# Antibody substitutions around a histidine on the dnaJ 72 J domain

A histidine near the start of a helix sat within reach of both antibody chains in this series of Fv variants. It belongs to the target, the J domain of Arabidopsis thaliana chaperone protein dnaJ 72.

Target sequence: DHYQVLGVTRNATKKEVKDAFRRLAIKYHPDKHAQSPEHVRHNATVRFKLVSEAYEVLNDDLKRASYNAGS

Starting design: VH: EVQLVQSGAEVKKPGESLKISCKGSGYTFSGFAIGWVRQMPGKGLEWMGYIWPFISLIRYSEKFKVQVTISADKSISTAYLQWSSLKASDTAMYYCARIDWDDLTYIGMSVWGQGTLVTVSS VL: DIVMTQTPLSLSVTPGQPASISCRSSQSLLQSDGKNVLHWYLQKPGQSPQLLIYEASNRFSGVPDRFSGSGSGTDFTLKISRVEAEDVGVYYCMQPFRGPETFGQGTKVEIK

Computed backbone of the complex, before any changes:
């Protein structure tokens, strides 16, 4: 669930979605973990992709509406 | 009820191919790495490698790098361990395990399959 | 590869008595954030392994508090304050800190 990935409610505003994305993207960004052990880097990469995919859907009015309807 | 269910025991001859499976249920399969662990009869645990299905990443312990192939099929939530040509020395119990994280904290292999016994008799 | 060395390899314990298992790594497992990336697993007879301790000292969910882990850097210890019959099996330390992941040789714990 994209809302759970970003840690926001289904009623989140676009601003709340953007703020959540920015916070999580910084946390998981590959550059933050470039010097970490391999397993840490891989986990961060997976989390970054999940956060990025959730943002791509929820920050676009049409994609978000379609996502909500397809549940 | 996160579960990993492995395919059944196998009795094979040297030179035969084999592909054993590990099916995940109760969670989003692609979001977690699946590791493989070998236990030869009467011996300890040996790490073989892992796969992160979501990012299509596979890593092998050097010992197993050319001996086995690790793969996954996300559409059926299944990871695989495969030999192109079995040897008697491949006789062992093989476990799959899901590698768990709490956010960025590495938790470890908290969910294990039941194991697949592979017997290769010469 | 990081070599994990367990002592003893076999341990016979009177029920209700303490047990202690040592694990030494050939390289430090201390991460830059102060966490020691060392785990303990138990394999009971006829069963799949199960996670006991992660990051040296954290008990995994459902693990009884008679199990405790300690240590830092290269020297780690698993303690069982009072061994029960259900604690029999083989205990493994394991490092997932540097690839490839490696296990110790195992310590077989028996009741006697």
């Amino acid at each position: 669930d994209h809302y759970q990935v970003l840690g926001v409610t289904r009623n989140a505003t676009k601003k709340e979605v953007k703020d959540a994305f920015r916070r999580l993207a910084i946390k998981y960004h590959p550059d933050k973990h470039a010097q970490s052990p391999e397993h840490v880097r891989h986990n961060a990469t997976v989390r970054f992709k999940l956060v990025s995919e959730a943002y791509e859907v929820l920050n676009d009015d049409l994609k978000r509406a379609s996502y909500n309807a397809g549940s | 009820e996160v579960q990993l269910v492995q395919s059944g025991a196998e009795v094979k001859k040297p030179g035969e191919s084999l592909k054993i499976s590990c099916k995940g249920s109760g969670y989003t399969f692609s979001g977690f790495a699946i590791g493989w662990v070998r236990q030869m009869p009467g011996k300890g645990l040996e790490w073989m490698g892992y796969i992160w299905p979501f990012i299509s990443l596979i890593r092998y312990s050097e010992k197993f790098k050319v001996q086995v192939t690790i793969s996954a099929d996300k559409s059926i939530s299944t990871a695989y361990l495969q030999w192109s040509s079995l040897k008697a020395s491949d006789t062992a119990m093989y476990y799959c395990a899901r590698i768990d994280w709490d956010d960025l904290t590495y938790i470890g292999m908290s969910v294990w399959g039941q194991g697949t016994l592979v017997t290769v008799s010469s | 590869d990081i070599v994990m060395t367990q002592t003893p390899l076999s341990l016979s314990v009177t029920p209700g008595q303490p047990a202690s298992i040592s694990c030494r790594s050939s390289q430090s497992l201390l991460q830059s954030d102060g966490k020691n990336v060392l785990h303990w697993y138990l394999q009971k007879p006829g069963q799949s392994p199960q996670l006991l301790i992660y990051e040296a000292s954290n008990r995994f969910s459902g693990v009884p508090d008679r199990f405790s882990g300690s240590g830092s850097g290269t020297d780690f210890t698993l303690k069982i304050s009072r061994v029960e019959a259900e604690d029999v099996g083989v205990y493994y330390c394991m490092q997932p800190f540097r690839g490839p992941e490696t296990f110790g040789q195992g310590t077989k714990v028996e009741i006697k």

All structures and binding outcomes here were predicted by a model, not measured. Numbering runs sequentially along each chain rather than following an antibody scheme. Binder residues are marked VH or VL, and unmarked residues are the target's.

In the starting model, CDR-H3 and CDR-L3 met at that histidine, His39. CDR-H2 lay along the stretch from Glu38 to Glu53, while CDR-H3 also reached Lys27 and Tyr28 on a neighboring helix.

## Round 1: VH Tyr50Leu, Leu57Gln and Tyr106Ser

In CDR-H2, VH Tyr50 hydrogen-bonded to His42 and VH Leu57 rested against it, while VH Tyr106 in CDR-H3 contacted His39. With all three replaced, the target was predicted to find the binder a looser partner. No reliable pose emerged, and the loss could not be assigned to any one substitution. The start remained the running best.

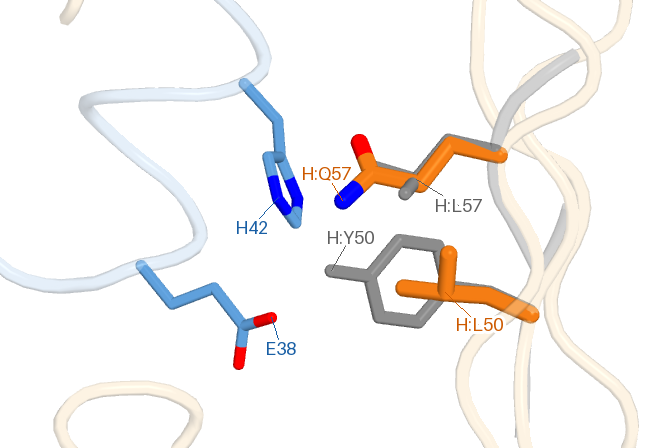
VH Leu57Gln and Tyr50Leu are overlaid on the earlier pose, with old side chains gray, new ones orange, and target Glu38 and His42 blue. Throughout, dashed lines are the polar contacts of just the one model drawn; the text counts only contacts that most of the models share.

## Round 2: VH Leu57Gln

Here only VH Leu57, which lay against His42, was replaced. The glutamine variant showed reduced predicted binding and was dropped. Its placement was uncertain, but a nonpolar side chain probably covers the histidine ring better than an amide, which is costly to strip of water.

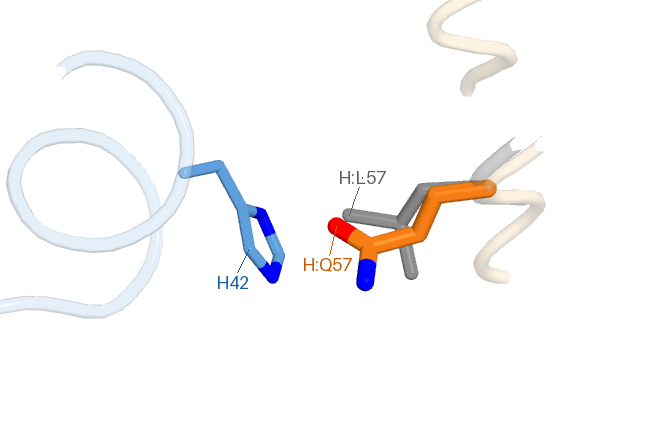
VH Leu57Gln is shown beside target His42.

## Round 3: VH Asp103Ile

VH Asp103 in CDR-H3 formed a salt bridge with Lys27, hydrogen-bonded and packed against Tyr28, and made a backbone hydrogen bond to Asn43. With isoleucine in place, the modelled binder appeared to underperform the running best and was set aside. It could not be positioned confidently. A hydrocarbon side chain presumably left Lys27 and Tyr28 without their polar partner.

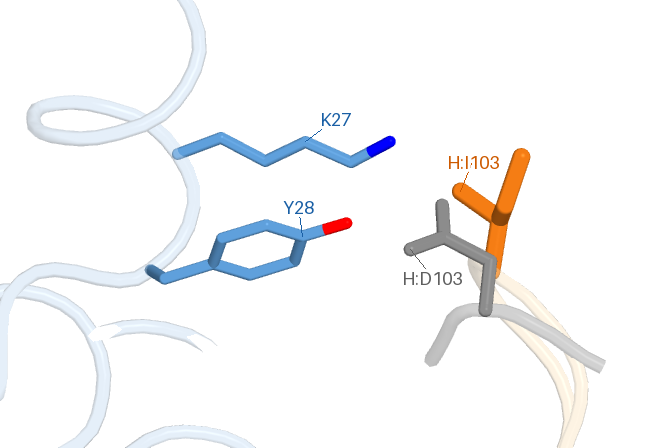
VH Asp103Ile is overlaid on the earlier pose near target Lys27 and Tyr28.

## Round 4: VL Val37Tyr

VL Val37 in CDR-L1 only grazed His39. Tyrosine was evaluated there, and the result was a tighter predicted binder than the running best, so it was carried forward.

The tyrosine itself merely brushed Val40. Elsewhere, His39 gained packing from VH Tyr50 and a hydrogen bond from VL Glu101, while VH Ile55 lost contact with Lys49. The larger ring may have helped indirectly, by settling the loops around His39.

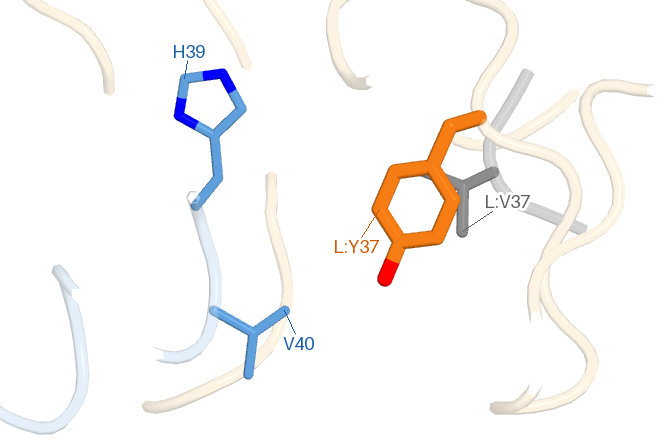
VL Val37Tyr is shown with target His39 and Val40.

## Round 5: VL Glu101Tyr

VL Glu101 in CDR-L3 now hydrogen-bonded to His39. Per the model, replacing it with tyrosine probably lowered affinity, so glutamate stayed. There was no dependable pose to inspect, though a bulky phenol may have been unable to reproduce the carboxylate's bond in that space.

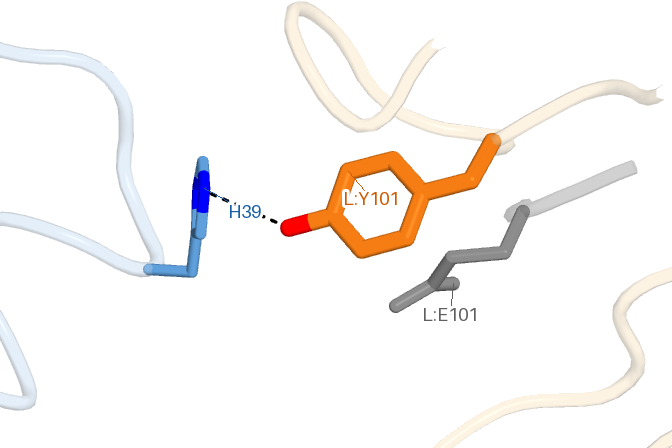
VL Glu101Tyr is shown near target His39.

## Round 6: VH Asp103Lys

This substitution reversed the charge of VH Asp103, the partner of Lys27, Tyr28 and Asn43. The target was predicted to find the lysine variant a looser partner, and it was not kept. Only the backbone bond to Asn43 survived at this position, although VH Gly31 gained a backbone hydrogen bond to Arg47. Repulsion from Lys27 and the lost Tyr28 contacts were the likely costs.

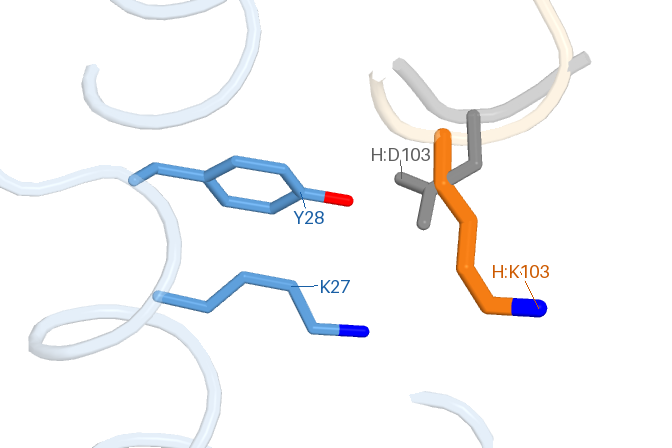
VH Asp103Lys is shown with target Lys27 and Tyr28.

## Round 7: VH Phe54Tyr

VH Phe54 in CDR-H2 lay across Val46, Lys49, Leu50 and Glu53. The tyrosine variant showed essentially unchanged predicted binding, so phenylalanine stayed. Tyrosine preserved the packing and added a hydrogen bond to Glu53, which perhaps did little more than replace bonds to water.

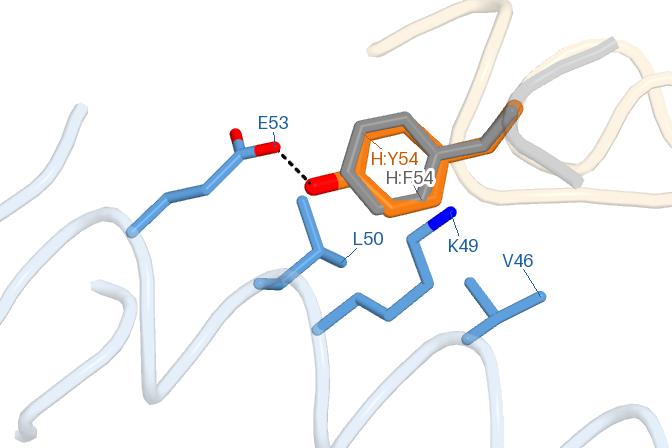
VH Phe54Tyr is shown with target Val46, Lys49, Leu50 and Glu53.

## Round 8: VH Asp103Ile alongside VL Tyr37

Isoleucine was tried again, now in the design carrying VL Tyr37, where VH Asp103 still engaged Lys27, Tyr28 and Asn43. With it in place, the binder was predicted to fall far short of the running best and was discarded. Again no trustworthy pose emerged. Lost polar contacts were the probable cause, though they did not explain why the penalty was larger here.

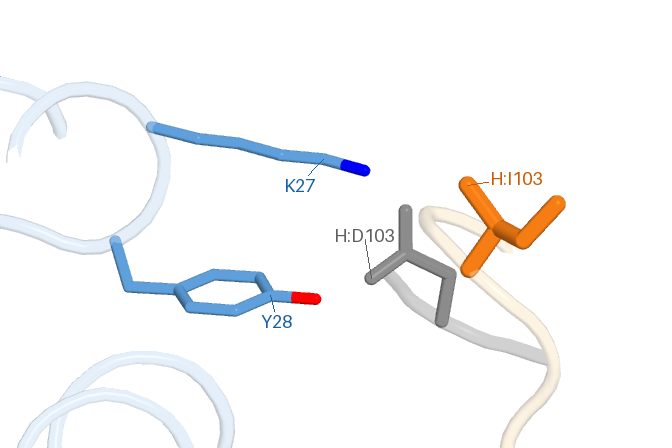
VH Asp103Ile is superimposed on the earlier pose beside target Lys27 and Tyr28.

## Round 9: VH Leu104Tyr

VH Leu104 in CDR-H3 nestled against Lys27, Tyr28 and Ala44, spanning two helices. When tyrosine was evaluated there, it gave a looser predicted binder than the running best, and leucine was retained. The new contacts could not be established, but a long, rigid ring may not fit a recess that suits leucine.

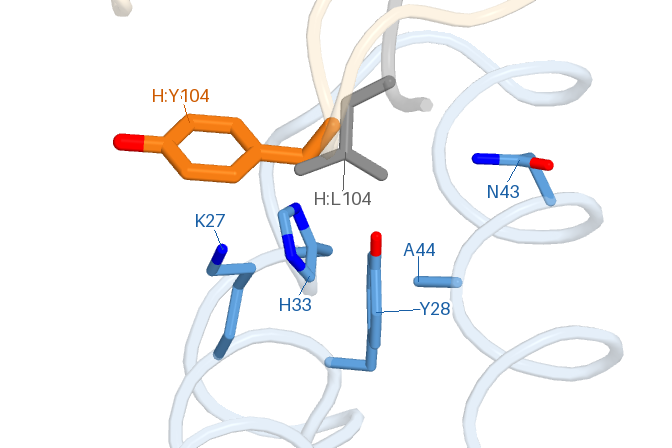
VH Leu104Tyr is shown among target Lys27, Tyr28, His33, Asn43 and Ala44.

## Round 10: VH Asp103Gln

A neutral amide replaced the carboxylate of VH Asp103, which had bonded to Lys27 and Tyr28. The prediction classed this mutant as roughly affinity-neutral, and aspartate stayed.

Glutamine hydrogen-bonded to Lys27, packed against Tyr28 and kept the backbone bond to Asn43. VH Gly31 also gained a backbone bond to Arg47, and VL Ser32 bonded to the backbone of Gln35. This suggested that accepting a hydrogen bond from Lys27 mattered more than carrying a negative charge.

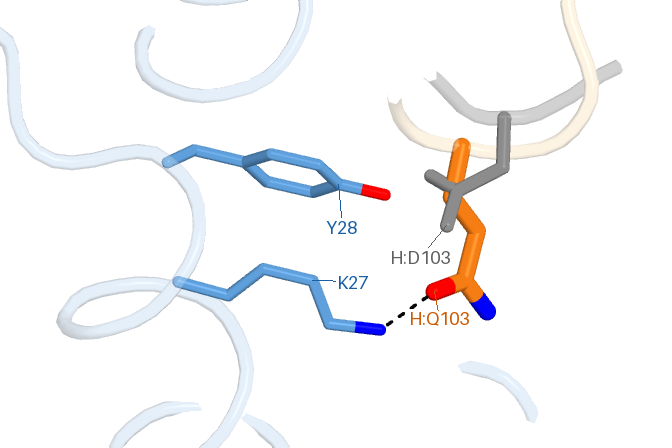
VH Asp103Gln is shown beside target Lys27 and Tyr28.

## Round 11: VH Trp52Asn

VH Trp52 in CDR-H2 covered His42, Asn43 and Val46. According to the model, asparagine probably lowered affinity, so tryptophan was kept.

Asparagine made only glancing contact with His39, and the binder shifted. VH Tyr50 gained a hydrogen bond to Glu38, and VH Leu104 and VH Tyr106 reached Val40, but VH Phe54 lost Lys49, Leu50 and Glu53. The broad indole seemed to help hold CDR-H2 in position along the helix.

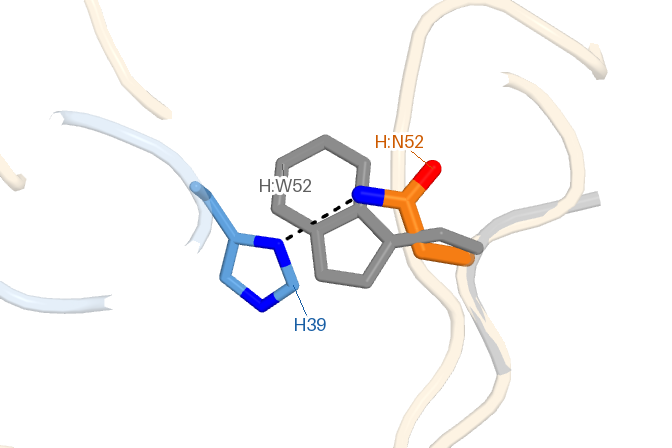
VH Trp52Asn is shown near target His39, with the old binder overlaid on the new pose.

## Round 12: VL Pro96Val

VL Pro96 in CDR-L3 made a backbone hydrogen bond to His39. With valine engineered in, the target was predicted to find the binder much the same partner, and the running best stood. Valine only skimmed Pro37 and His39. VL Glu101 gained packing against His39, while VH Phe54 lost Glu53 and VL Phe97 lost Pro37. These changes may have roughly cancelled.

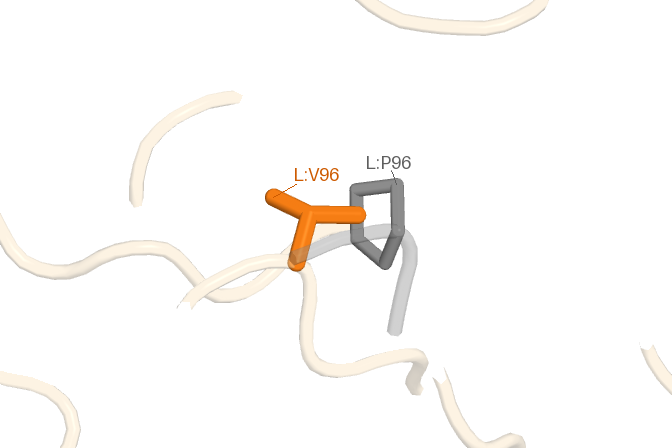
VL Pro96Val is shown with no target residue close enough to be drawn.

## Round 13: VH Tyr50Asn

In the running best, VH Tyr50 leaned against His39. The asparagine variant showed about the same computed binding and was not adopted.

Asparagine hydrogen-bonded to His39, and VH Trp52 traded Asn43 and Val46 for that same histidine. VH Phe54 gained a backbone bond to Lys49 and VH Ile55 reached Thr45, while VH Asp103 lost its packing against Tyr28. The new contacts apparently compensated for the missing ring.

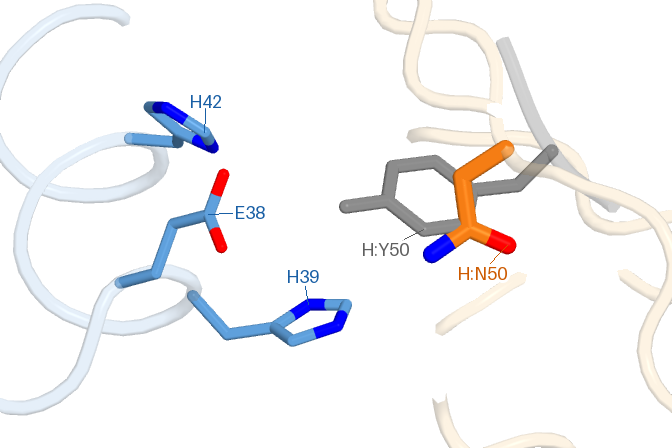
VH Tyr50Asn is shown with target Glu38, His39 and His42.

## Round 14: VH Phe54Leu

Leucine replaced the VH Phe54 ring that covered Val46, Lys49, Leu50 and Glu53. With it in place, the modelled binder appeared to outbind the running best, and the substitution was carried forward.

Leucine kept Val46, Lys49 and Leu50 but no longer touched Glu53, and VL Asp33 gained contact with Pro37. A smaller aliphatic group may fit this nonpolar patch better than either aromatic ring, without crowding the charged glutamate.

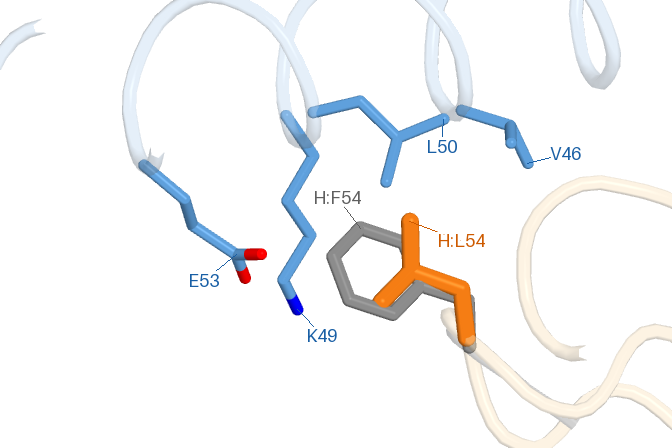
VH Phe54Leu is shown against target Val46, Lys49, Leu50 and Glu53.

## Round 15: VH Leu54Asp, VL Phe97His and VL Glu101Asn

VH Leu54 sat on Val46, Lys49 and Leu50. In CDR-L3, VL Phe97 now contacted His39 and Val40, and VL Glu101 hydrogen-bonded to His39. Evaluated together, the three substitutions gave a far looser predicted binder than the running best, and none was kept.

The model found no convincing arrangement. Placing a charge against Val46 and Leu50 could be costly, as could disturbing the neighbors of His39, but these effects were not separated.

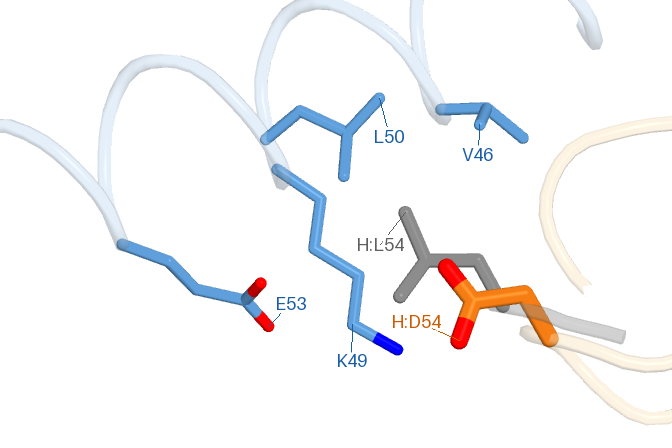
VH Leu54Asp is shown with target Val46, Lys49, Leu50 and Glu53.

## Round 16: VL Pro96Thr

Threonine replaced VL Pro96, which still held His39 through a backbone hydrogen bond. The mutant was classed as about neutral for predicted affinity, leaving the running best unchanged.

Threonine both hydrogen-bonded to His39 and packed against it. VH Ile55 moved from His42 to Thr45, VH Tyr106 gained His39 as VL Phe97 lost it, and VL Tyr37 took over Pro37 from VL Asp33. Contacts seemed to be redistributed with little net benefit.

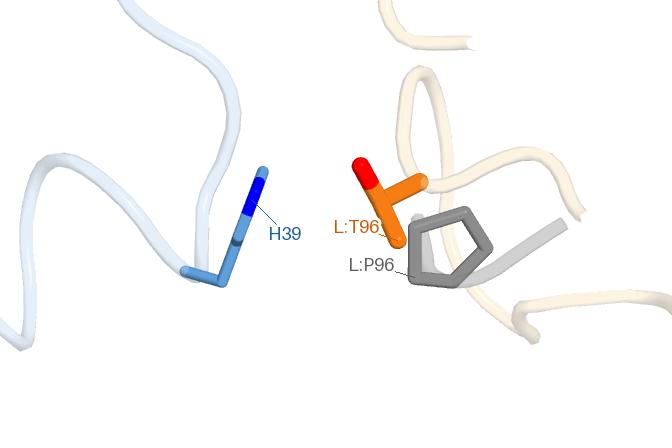
VL Pro96Thr is shown beside target His39.

## Round 17: VH Gly31Ile, VH Trp101Tyr and VL Pro96Thr

VH Gly31 in CDR-H1 made a backbone hydrogen bond to Arg47, and VL Pro96 made one to His39. VH Trp101 in CDR-H3 lay against His39, Val40 and Asn43. Per the model, the three substitutions together probably boosted affinity, and all were carried forward.

VH Ile31 packed against Leu50. VH Tyr101 hydrogen-bonded to the side chain and backbone of His39 and rested against His39 and Asn43. VL Thr96 kept the backbone bond to His39, adding a further hydrogen bond and packing. Elsewhere, VH Tyr50 gained His42, VH Trp52 gained His39 and VH Ile55 gained Thr45, while VL Asp33 lost Pro37 and VL Phe97 lost His39 and Val40.

Richer bonding around His39 and added cover on Leu50 were both plausible contributors. VL Pro96Thr alone had been neutral, so the gain probably needed at least one of the VH substitutions.

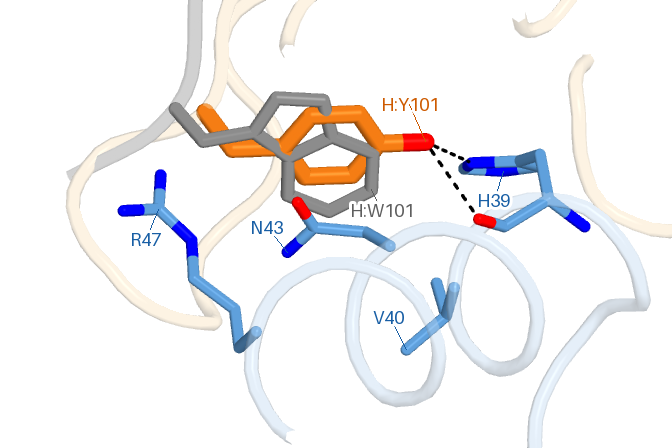
VH Trp101Tyr is shown with target His39, Val40, Asn43 and Arg47.

## Round 18: VH Asp103Gly, VH Tyr106Phe and VL Gln31Leu

VH Asp103 engaged Lys27, Tyr28 and Asn43, and VH Tyr106 touched His39. VL Gln31 in CDR-L1 hydrogen-bonded to the Gln35 backbone and lay against Pro37. With all three replaced, the target was predicted to find the binder a looser partner, so the running best stood.

VH Gly103 kept only the backbone bond to Asn43, VH Phe106 still touched His39, and VL Leu31 kept Pro37 but lost Gln35. Lost polar contacts were a likely cause, although no single substitution could be blamed.

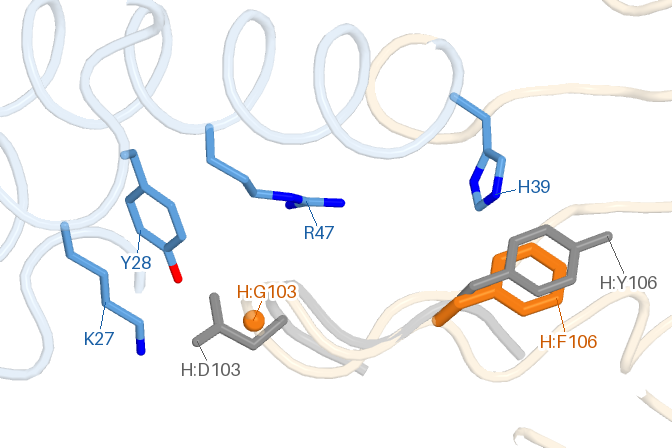
VH Asp103Gly and Tyr106Phe are shown with target Lys27, Tyr28, His39 and Arg47.

## What this target wants from a binder

The overall best came from round 17 and carried VH Gly31Ile, Phe54Leu and Trp101Tyr with VL Val37Tyr and Pro96Thr. Its predicted binding was far better than the start's, with moderate confidence in the modelled interface.

Its sequence: VH: EVQLVQSGAEVKKPGESLKISCKGSGYTFSIFAIGWVRQMPGKGLEWMGYIWPLISLIRYSEKFKVQVTISADKSISTAYLQWSSLKASDTAMYYCARIDYDDLTYIGMSVWGQGTLVTVSS VL: DIVMTQTPLSLSVTPGQPASISCRSSQSLLQSDGKNYLHWYLQKPGQSPQLLIYEASNRFSGVPDRFSGSGSGTDFTLKISRVEAEDVGVYYCMQTFRGPETFGQGTKVEIK

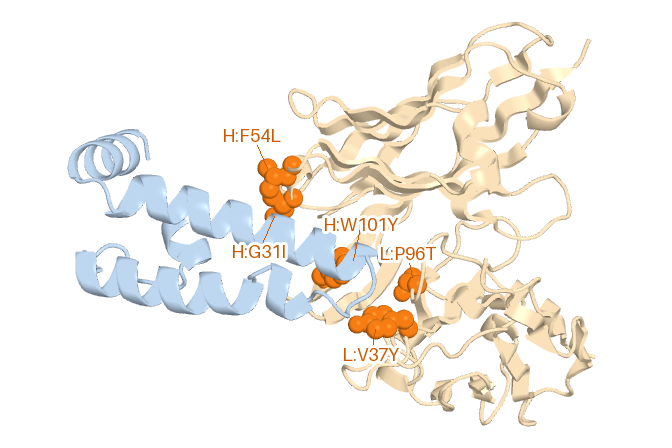
The whole final complex is shown with the target pale blue, the binder pale orange, and side chains that differ from the start as orange spheres.

The predictions favored surrounding His39 with rings and hydrogen-bonding groups, supplied here by VH Tyr50, VH Trp52, VH Tyr101, VH Tyr106, VL Tyr37 and VL Thr96. Tyrosine at VL 37 helped on its own, whereas VH Tyr101 was only tested in combination. VH 50 also tolerated asparagine, and VL 96 accepted proline, valine or threonine.

Along the same helix, the model preferred nonpolar packing: tryptophan at VH 52, leucine at VH 57, and leucine over an aromatic ring at VH 54. Isoleucine at VH 31 may have contributed too. Facing Lys27 and Tyr28, it favored a hydrogen-bond acceptor at VH 103, either aspartate or glutamine, with leucine beside it at VH 104.

The predictions argued against a hydrophobic or positive side chain at VH 103, tyrosine at VH 104 or VL 101, and polar amides in place of the packing residues at VH 52 and VH 57.